# Designing a nanobody against a Bacillota glycosyltransferase

A phenylalanine on one helix of this Bacillota glycosyltransferase sat at the heart of the modelled binding site, beside a strand whose backbone was open for pairing.

Target sequence: MDKLVAAIVVTYNRKNLLLENIECLKQQSESDKLDIIIIDNASTDGTESALQPYILDKSIIYINTGSNLGGAGGFNFGISYAAKNNINIYG

Starting nanobody (VHH): QVQLQESGGGLVQAGGSLRLSCAASGRTFSDFIMGWFRQAPGKEREFVATIDEDGDITYYTDSVKGRFTISRDNAKNTVYLQMNSLKPDDTAVYYCAAFLLELVSERHFRLTAYWGQGTQVTVSS

Computed backbone of the complex, before any changes:
Amino acid sequence: MDKLVAAIVVTYNRKNLLLENIECLKQQSESDKLDIIIIDNASTDGTESALQPYILDKSIIYINTGSNLGGAGGFNFGISYAAKNNINIYG
Amino acid sequence: QVQLQESGGGLVQAGGSLRLSCAASGRTFSDFIMGWFRQAPGKEREFVATIDEDGDITYYTDSVKGRFTISRDNAKNTVYLQMNSLKPDDTAVYYCAAFLLELVSERHFRLTAYWGQGTQVTVSS
């Protein structure tokens, strides 16, 4: 019931590194305890398109902020989402 | 569509207090996550604080924790920033921001941001 945990990753124009991070995090989430929240600070390198398969297979929750809010600003939206959905923050 | 107007800025001595207000008009205020950002001369705009739609969840940048408090009054369509123990380093233009988190499709969201024009806060030593 209260076993959901989230990893929050904030990204900006780091598509290839992000994809590697997601694959690592997916291995952890197969323990049924980890949600993955990606906060994209409006990347222009094709990040949103590259993440579509993960959105569709429900591996991630993806939020595009529409502008670069900085790391702390992006992280805050991930925490707010997790709290509203009773997801415990991990990492 | 929302329009935001900040007020309450001014000149204050170090150690003093100010309360900023941001009045929202247009769209339903309770749909928005509200926030304060600030920009000092020659620096990029930085996050200060946010408050969720219901006022239940607040978050602060480290340099203001314990000194600043964000709050909102949804009946008055207003967000506030109470700034205590002000330091010269807090000198900046403070911007109110409203964020609408919209569902694009399952597990896919976008944020739309609306910005006020800013209010100057100057802290003298």
């Amino acid at each position: 019931m209260d076993k959901l945990v989230a990893a929050i990753v904030v990204t900006y124009n780091r598509k290839n590194l992000l994809l590697e991070n997601i694959e690592c995090l997916k291995q952890q989430s197969e323990s049924d305890k980890l949600d993955i929240i990606i906060i994209d600070n409006a990347s222009t390198d094709g990040t949103e398109s590259a993440l579509q398969p993960y959105i569709l297979d429900k591996s991630i929750i993806y939020i595009n902020t529409g502008s670069n809010l900085g790391g702390a600003g992006g992280f805050n939206f991930g925490i707010s989402y997790a709290a509203k959905n009773n997801i415990n923050i991990y990492g | 569509q929302v329009q935001l107007q900040e007020s309450g800025g001014g000149l204050v001595q170090a150690g003093g207090s100010l309360r900023l207000s941001c009045a929202a008009s247009g769209r339903t205020f309770s749909d928005f996550i509200m926030g304060w950002f600030r920009q000092a001369p020659g620096k990029e705009r930085e996050f200060v604080a946010t408050i969720d739609e219901d006022g239940d969840i607040t978050y602060y940048t480290d340099s203001v924790k314990g000194r600043f408090t964000i709050s909102r009054d949804n009946a008055k369509n207003t967000v506030y920033l109470q700034m205590n123990s002000l330091k010269p380093d807090d000198t900046a233009v403070y911007y109110c921001a409203a964020f609408l988190l919209e569902l694009v499709s399952e597990r896919h969201f976008r944020l739309t941001a609306y910005w006020g024009q800013g209010t100057q806060v100057t802290v003298s030593s």

All structures and binding effects here were computed, not measured. Numbering is sequential along each chain and follows no antibody scheme.

That phenylalanine, target F77, lay against binder I33, F99 and L111. CDR3 ran along the neighbouring strand, with binder R107, F109 and L111 making backbone hydrogen bonds to target Y62 and N64. CDR2 met target N76, I79 and K84, while the framework covered target L69, A72 and G73.

Each variant was made from the template, meaning the best design at that point, and all swaps were in the binder.

## 1. E53W and H108Y

E53W with H108Y left predicted binding about the same. In CDR2, W53 gave up the salt bridge to target K84 and rested on S80 and K84, while binder D54 took over the bridge, which may have compensated. In CDR3, Y108 kept the histidine's hydrogen bond to target E48 and its packing on E48, I55 and Y62. The starting design remained the template.

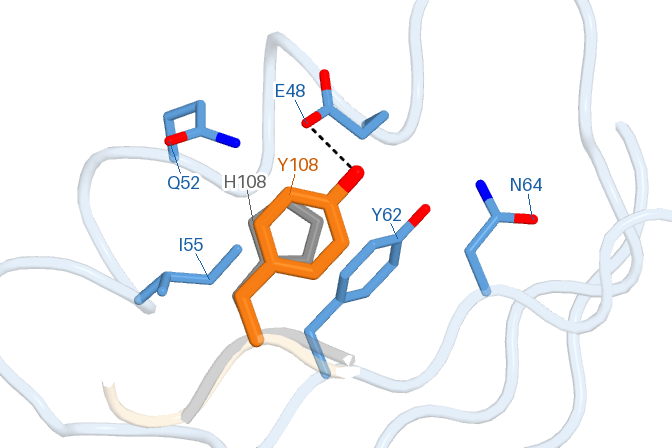
H108Y beside target E48, I55 and Y62, with the old side chain gray, the new one orange and target residues blue. Each close-up shows one of several predicted models, with close polar atoms joined by dashes; a bond that most other predictions lack is treated as absent in the text.

## 2. D52W and R107Y

D52W in CDR2 and R107Y in CDR3 were predicted to weaken binding greatly. R107 had lain against target K58 and I61 and hydrogen-bonded to the K58 backbone, whereas D52 had only grazed K84. The nanobody now docked differently, with Y107 at target L17 and N21 and W52 on A72 and F75.

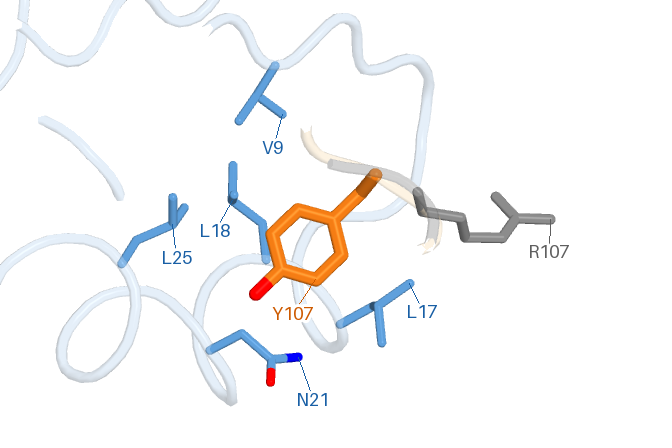
R107Y in superimposed models, with target L17, L18 and N21.

## 3. I33V and R107S

Pairing I33V with R107S sharply weakened predicted binding. The variant had no reliable placement, so its contacts could not be read. Valine in CDR1 would offer target F77 less surface, and serine is probably too short to replace arginine along target K58 and I61.

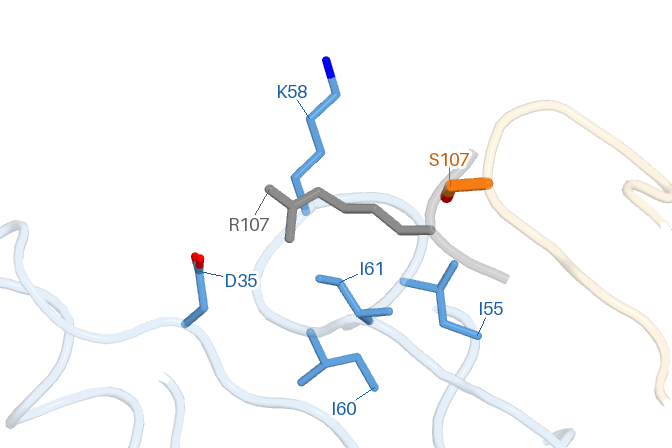
R107S overlaid on the template's pose, near target K58 and I61.

## 4. H108G and A113K

The CDR3 swaps H108G and A113K were predicted to weaken binding severely, and no dependable complex emerged. Glycine removed the ring that had sat against target E48, I55 and Y62, and may also have loosened the loop. A113 had made no consistent contact, leaving the lysine's role unclear.

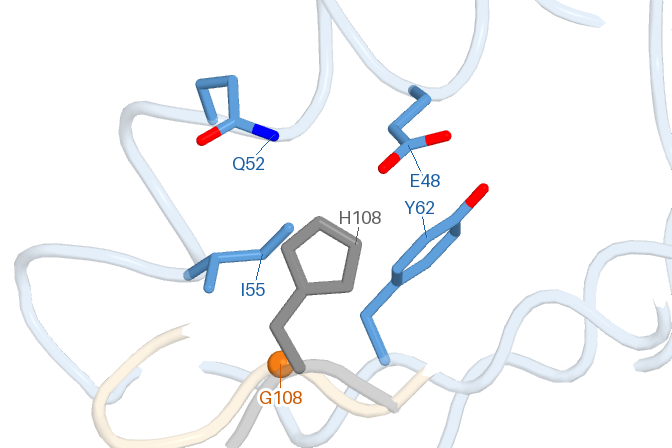
H108G with target E48, Q52, I55 and Y62.

## 5. R107I and F109Y

Predicted binding was much weaker with R107I and F109Y. Both original residues had paired with the target strand, and F109 had also covered target I61, I63 and Y81. The binder relocated, putting I107 on target V9, L17 and L18 and pairing Y109 with the backbone of I8. These hydrophobic contacts apparently could not replace the original arrangement.

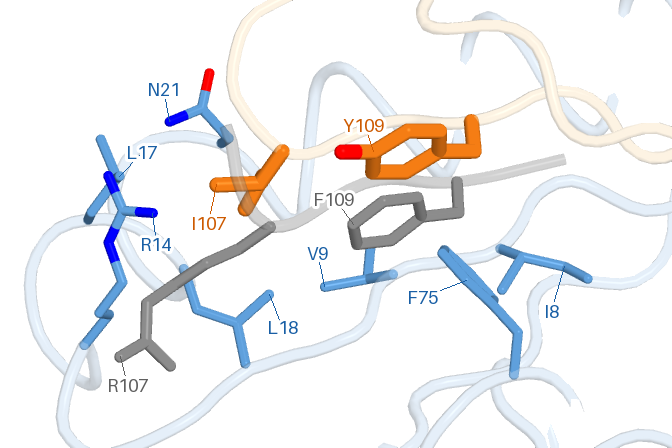
R107I and F109Y in superimposed models, with target I8, V9, L17, L18 and F75.

## 6. D52T and L111R

D52T with L111R was predicted to weaken binding by a wide margin, and the nanobody could not be placed with confidence. L111 had tucked against target T65 and F77. Arginine would bring a charge into that largely nonpolar spot, a plausible cause, although D52T was not tested separately.

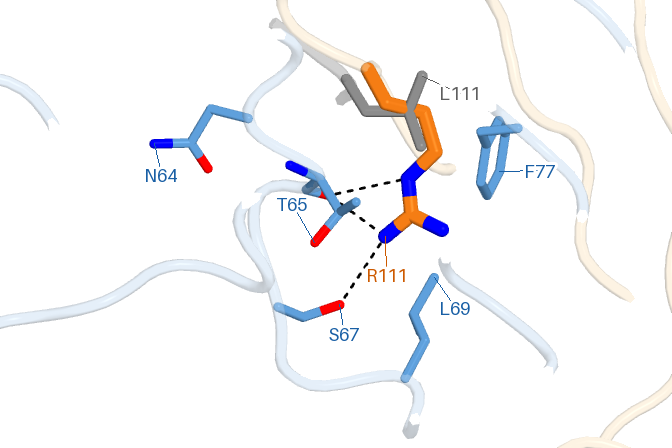
L111R among target N64, T65, L69 and F77.

## 7. Y59D and R107L

Y59D and R107L together greatly weakened modelled binding. Y59 in CDR2 had leaned on target N76 and I79. In a different docking arrangement, D59 hydrogen-bonded to target S80 and formed a salt bridge with K84, while L107 went to L17 and L18. A new salt bridge can thus accompany a poorer interface overall.

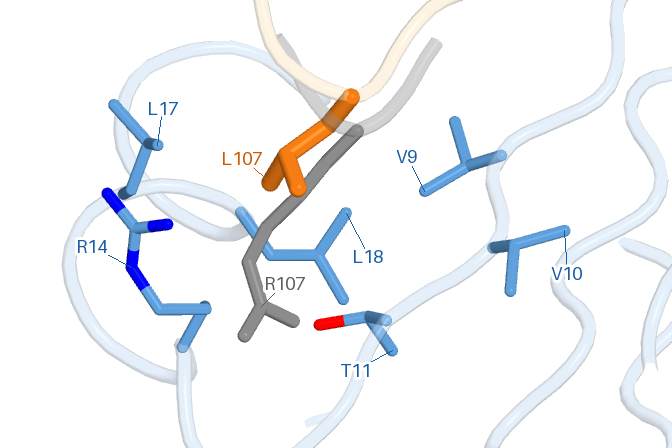
R107L in superimposed models, with target R14, L17 and L18.

## 8. F99A and L111I

F99A with L111I, both in CDR3, was predicted to weaken binding. A99 still touched target F77 but no longer reached L69. I111 kept the backbone bond to target N64 and the contact with T65, but traded F77 for I63 and L69. The hydrogen bond from binder T50 to target N76 disappeared, as did the bridge from binder R110 to target E48. Repacking probably did not make up for the missing ring.

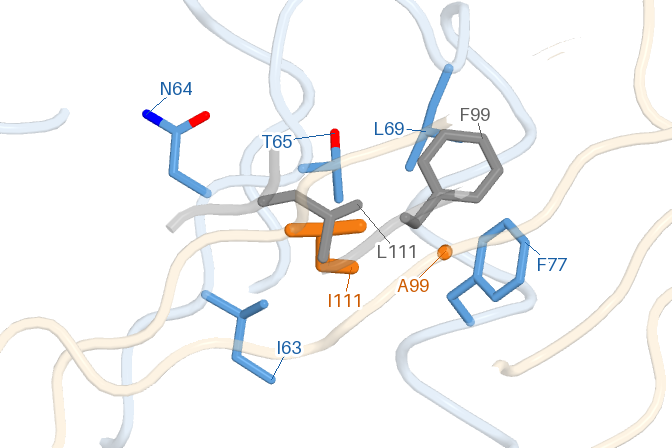
L111I and F99A with target I63, T65, L69 and F77.

## 9. I33Y and R110S

With I33Y and R110S, predicted binding weakened. Y33 rested on target F77 as isoleucine had. In CDR3, S110 lost the salt bridge to target E48 and only brushed N64. That bridge also vanished at no net cost in variant 1, so the bulkier tyrosine may share the blame.

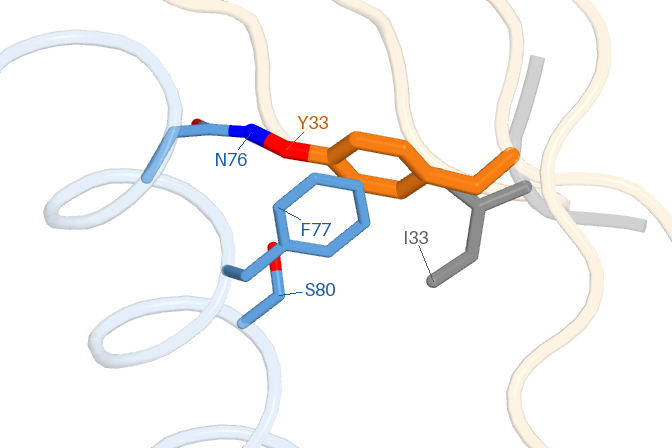
I33Y beside target N76, F77 and S80.

## 10. F99W and H108W

F99W and H108W were predicted to weaken binding substantially. The binder shifted: W99 left target L69 and F77 for I79, and W108 left E48, I55 and Y62 for A7 and L25. Binder E53 also lost its bridge to target K84. One or both indoles may have been too large for the original sites.

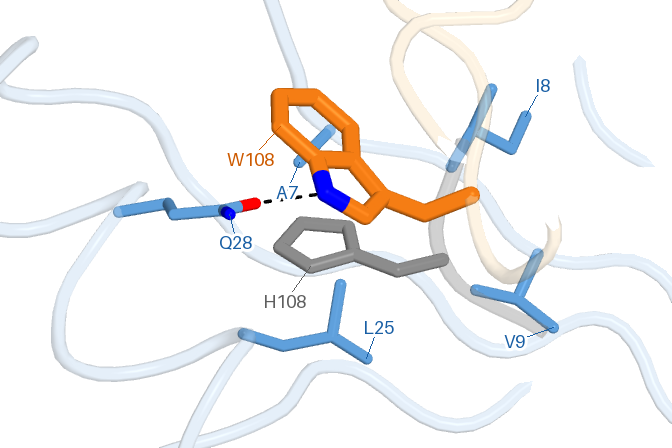
H108W in superimposed models, with target A7 and L25.

## 11. D52N and R110E

D52N plus R110E made predicted binding far weaker, with no trustworthy pose. R110 had paired with target E48, so glutamate would set like charges side by side. Repulsion could explain a heavier loss than with serine in variant 9, though the accompanying swaps differed.

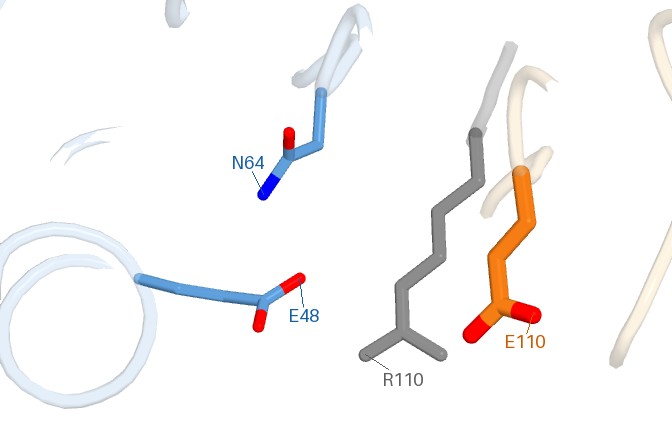
R110E overlaid on the template's pose, near target E48 and N64.

## 12. L101F and F109E

The CDR3 swaps L101F and F109E were predicted to strengthen binding. L101 had scarcely reached target I63, but F101 spread across I63, F77, Y81 and K84. E109 kept the backbone bonds to target Y62 and N64 and the contact with Y81, while giving up I61 and I63. The bridge from binder R110 to target E48 was also lost.

The new ring likely filled a hydrophobic patch between strand and helix, while position 109 could still contribute through its backbone. Neither swap was isolated, and both were carried forward in the new template.

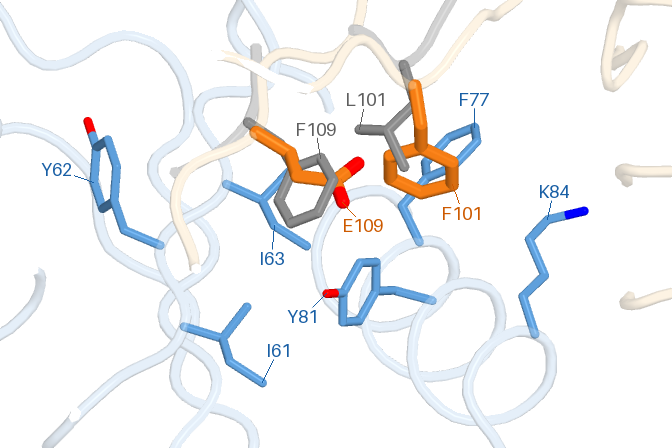
F109E and L101F with target Y62, I63, F77, Y81 and K84.

## 13. F99Y and F101I

On that template, F99Y with F101I was predicted to weaken binding greatly. Y99 retained target L69 and F77, but I101 made no lasting contact where the phenyl ring had been. Losing that packing seems the likelier cause, although the added hydroxyl at 99 may have had its own cost.

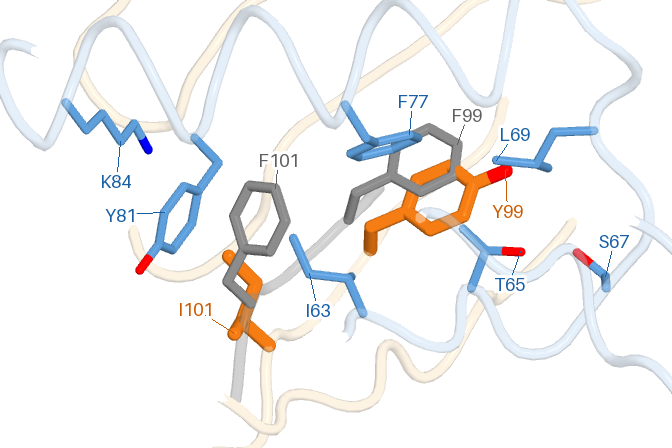
F101I and F99Y with target I63, L69, F77 and Y81.

## 14. F101Y and R107M

F101Y and R107M steeply weakened computed binding and left the docking uncertain. In the template's model, R107 had hydrogen-bonded to the backbone of target K58 and also formed a salt bridge with D35. A methionine side chain can replace neither interaction. Whether position 101 tolerates a hydroxyl remained unresolved.

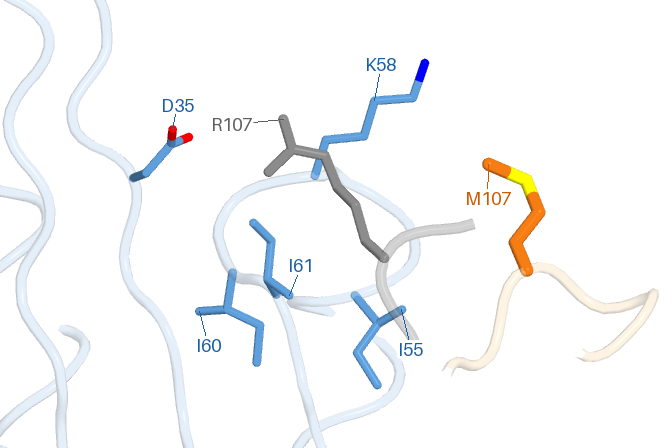
R107M overlaid on the template's pose, near target D35, K58 and I61.

## 15. T50H and H108G

T50H with H108G was predicted to weaken binding severely, and no convincing complex formed. T50 in CDR2 had hydrogen-bonded to target N76, where histidine might be crowded. The outcome echoed variant 4, which shared H108G, suggesting that position 108 needs its side chain.

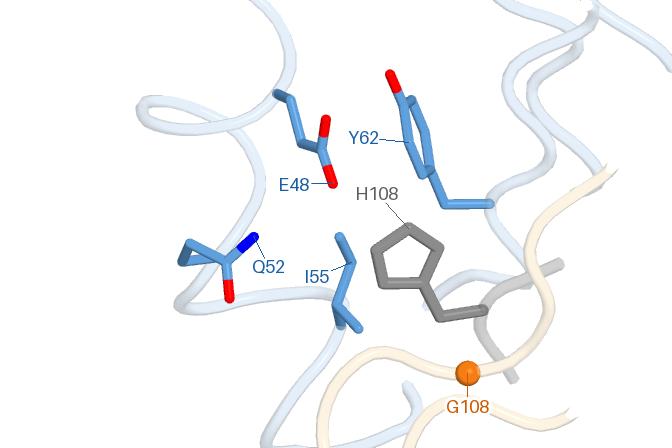
H108G beside target E48, I55 and Y62.

## 16. F99V and F101L

Predicted binding weakened drastically with F99V and F101L. V99 kept target F77 but lost L69, and L101 kept F77 and Y81 but lost I63 and K84. Both replacements were hydrophobic, so the reach and flat shape of the rings probably mattered too.

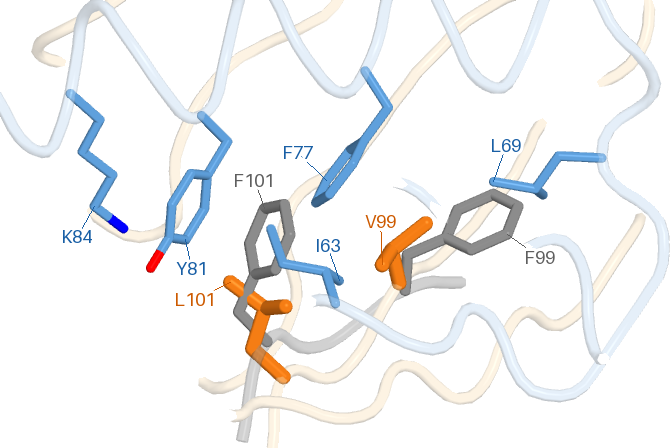
F101L and F99V with target I63, L69, F77, Y81 and K84.

## 17. H108F and A113N

H108F with A113N was predicted to strengthen binding greatly. F108 gave up the hydrogen bond to target E48 but stayed nestled against E48, I55 and Y62. Where alanine had made no stable contact, N113 hydrogen-bonded to target S67 and the backbone of T65. Binder R110 also regained its bridge to target E48.

Phenylalanine may suit the partly nonpolar site at 108, while the amide plausibly secured the adjacent target loop. The gain cannot be divided between the swaps, and both entered the template.

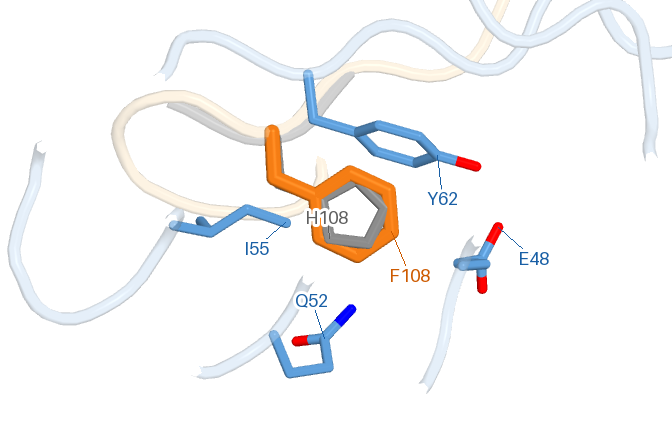
H108F with target E48, Q52, I55 and Y62.

## 18. R107P and N113D

R107P and N113D were predicted to weaken binding heavily, with no reliable pose, so the template stood. Proline lacks a backbone NH and fits strands poorly, which could disrupt pairing with target Y62. Aspartate lacks asparagine's side-chain donor, which the bond to the backbone of target T65 may have needed.

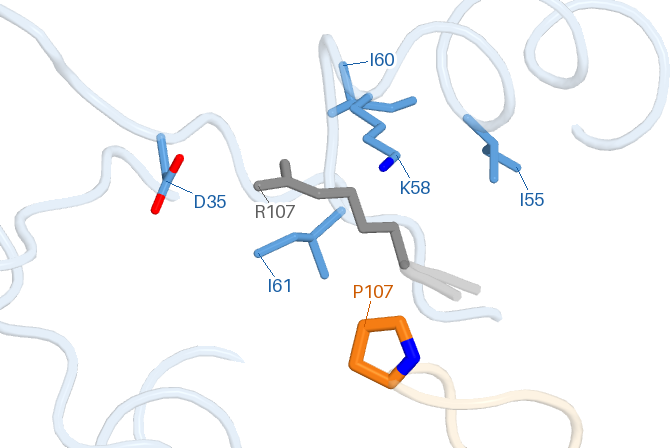
R107P overlaid on the template's pose, near target D35, K58 and I61.

## The best design and what the target wants

Variant 17 was the best overall, carrying L101F, H108F, F109E and A113N. Its interface was modelled with confidence, and it was predicted to bind far more strongly than the start.

Final sequence: QVQLQESGGGLVQAGGSLRLSCAASGRTFSDFIMGWFRQAPGKEREFVATIDEDGDITYYTDSVKGRFTISRDNAKNTVYLQMNSLKPDDTAVYYCAAFLFELVSERFERLTNYWGQGTQVTVSS

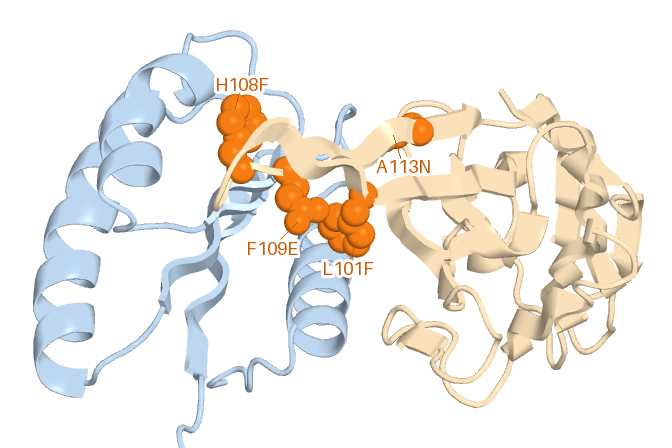
The final complex, with the target pale blue, the binder pale orange and side chains that differ from the start as orange spheres.

Because swaps came in pairs, preferences at single positions are inferences. The predictions favored a CDR3 paired with target Y62 and N64 through the backbones of binder 107, 109 and 111. They favored phenylalanine at binder 99 and 101 around target F77, with leucine at 111 alongside. Position 108 suited a single aromatic ring against target I55 and Y62, and 109 accepted glutamate when F101 was present.

Among polar residues, the predictions favored arginine at 107 by target K58, arginine at 110 near E48 and asparagine at 113 against T65 and S67. Binder I33, T50 and Y59 stayed on the target helix, with framework F37 and W115 on target L69.

The predictions argued against replacing R107, since every variant that did so lost the original pose. They also disfavored smaller side chains at 99 and 101, glycine or tryptophan at 108, a negative charge at 110 and arginine at 111.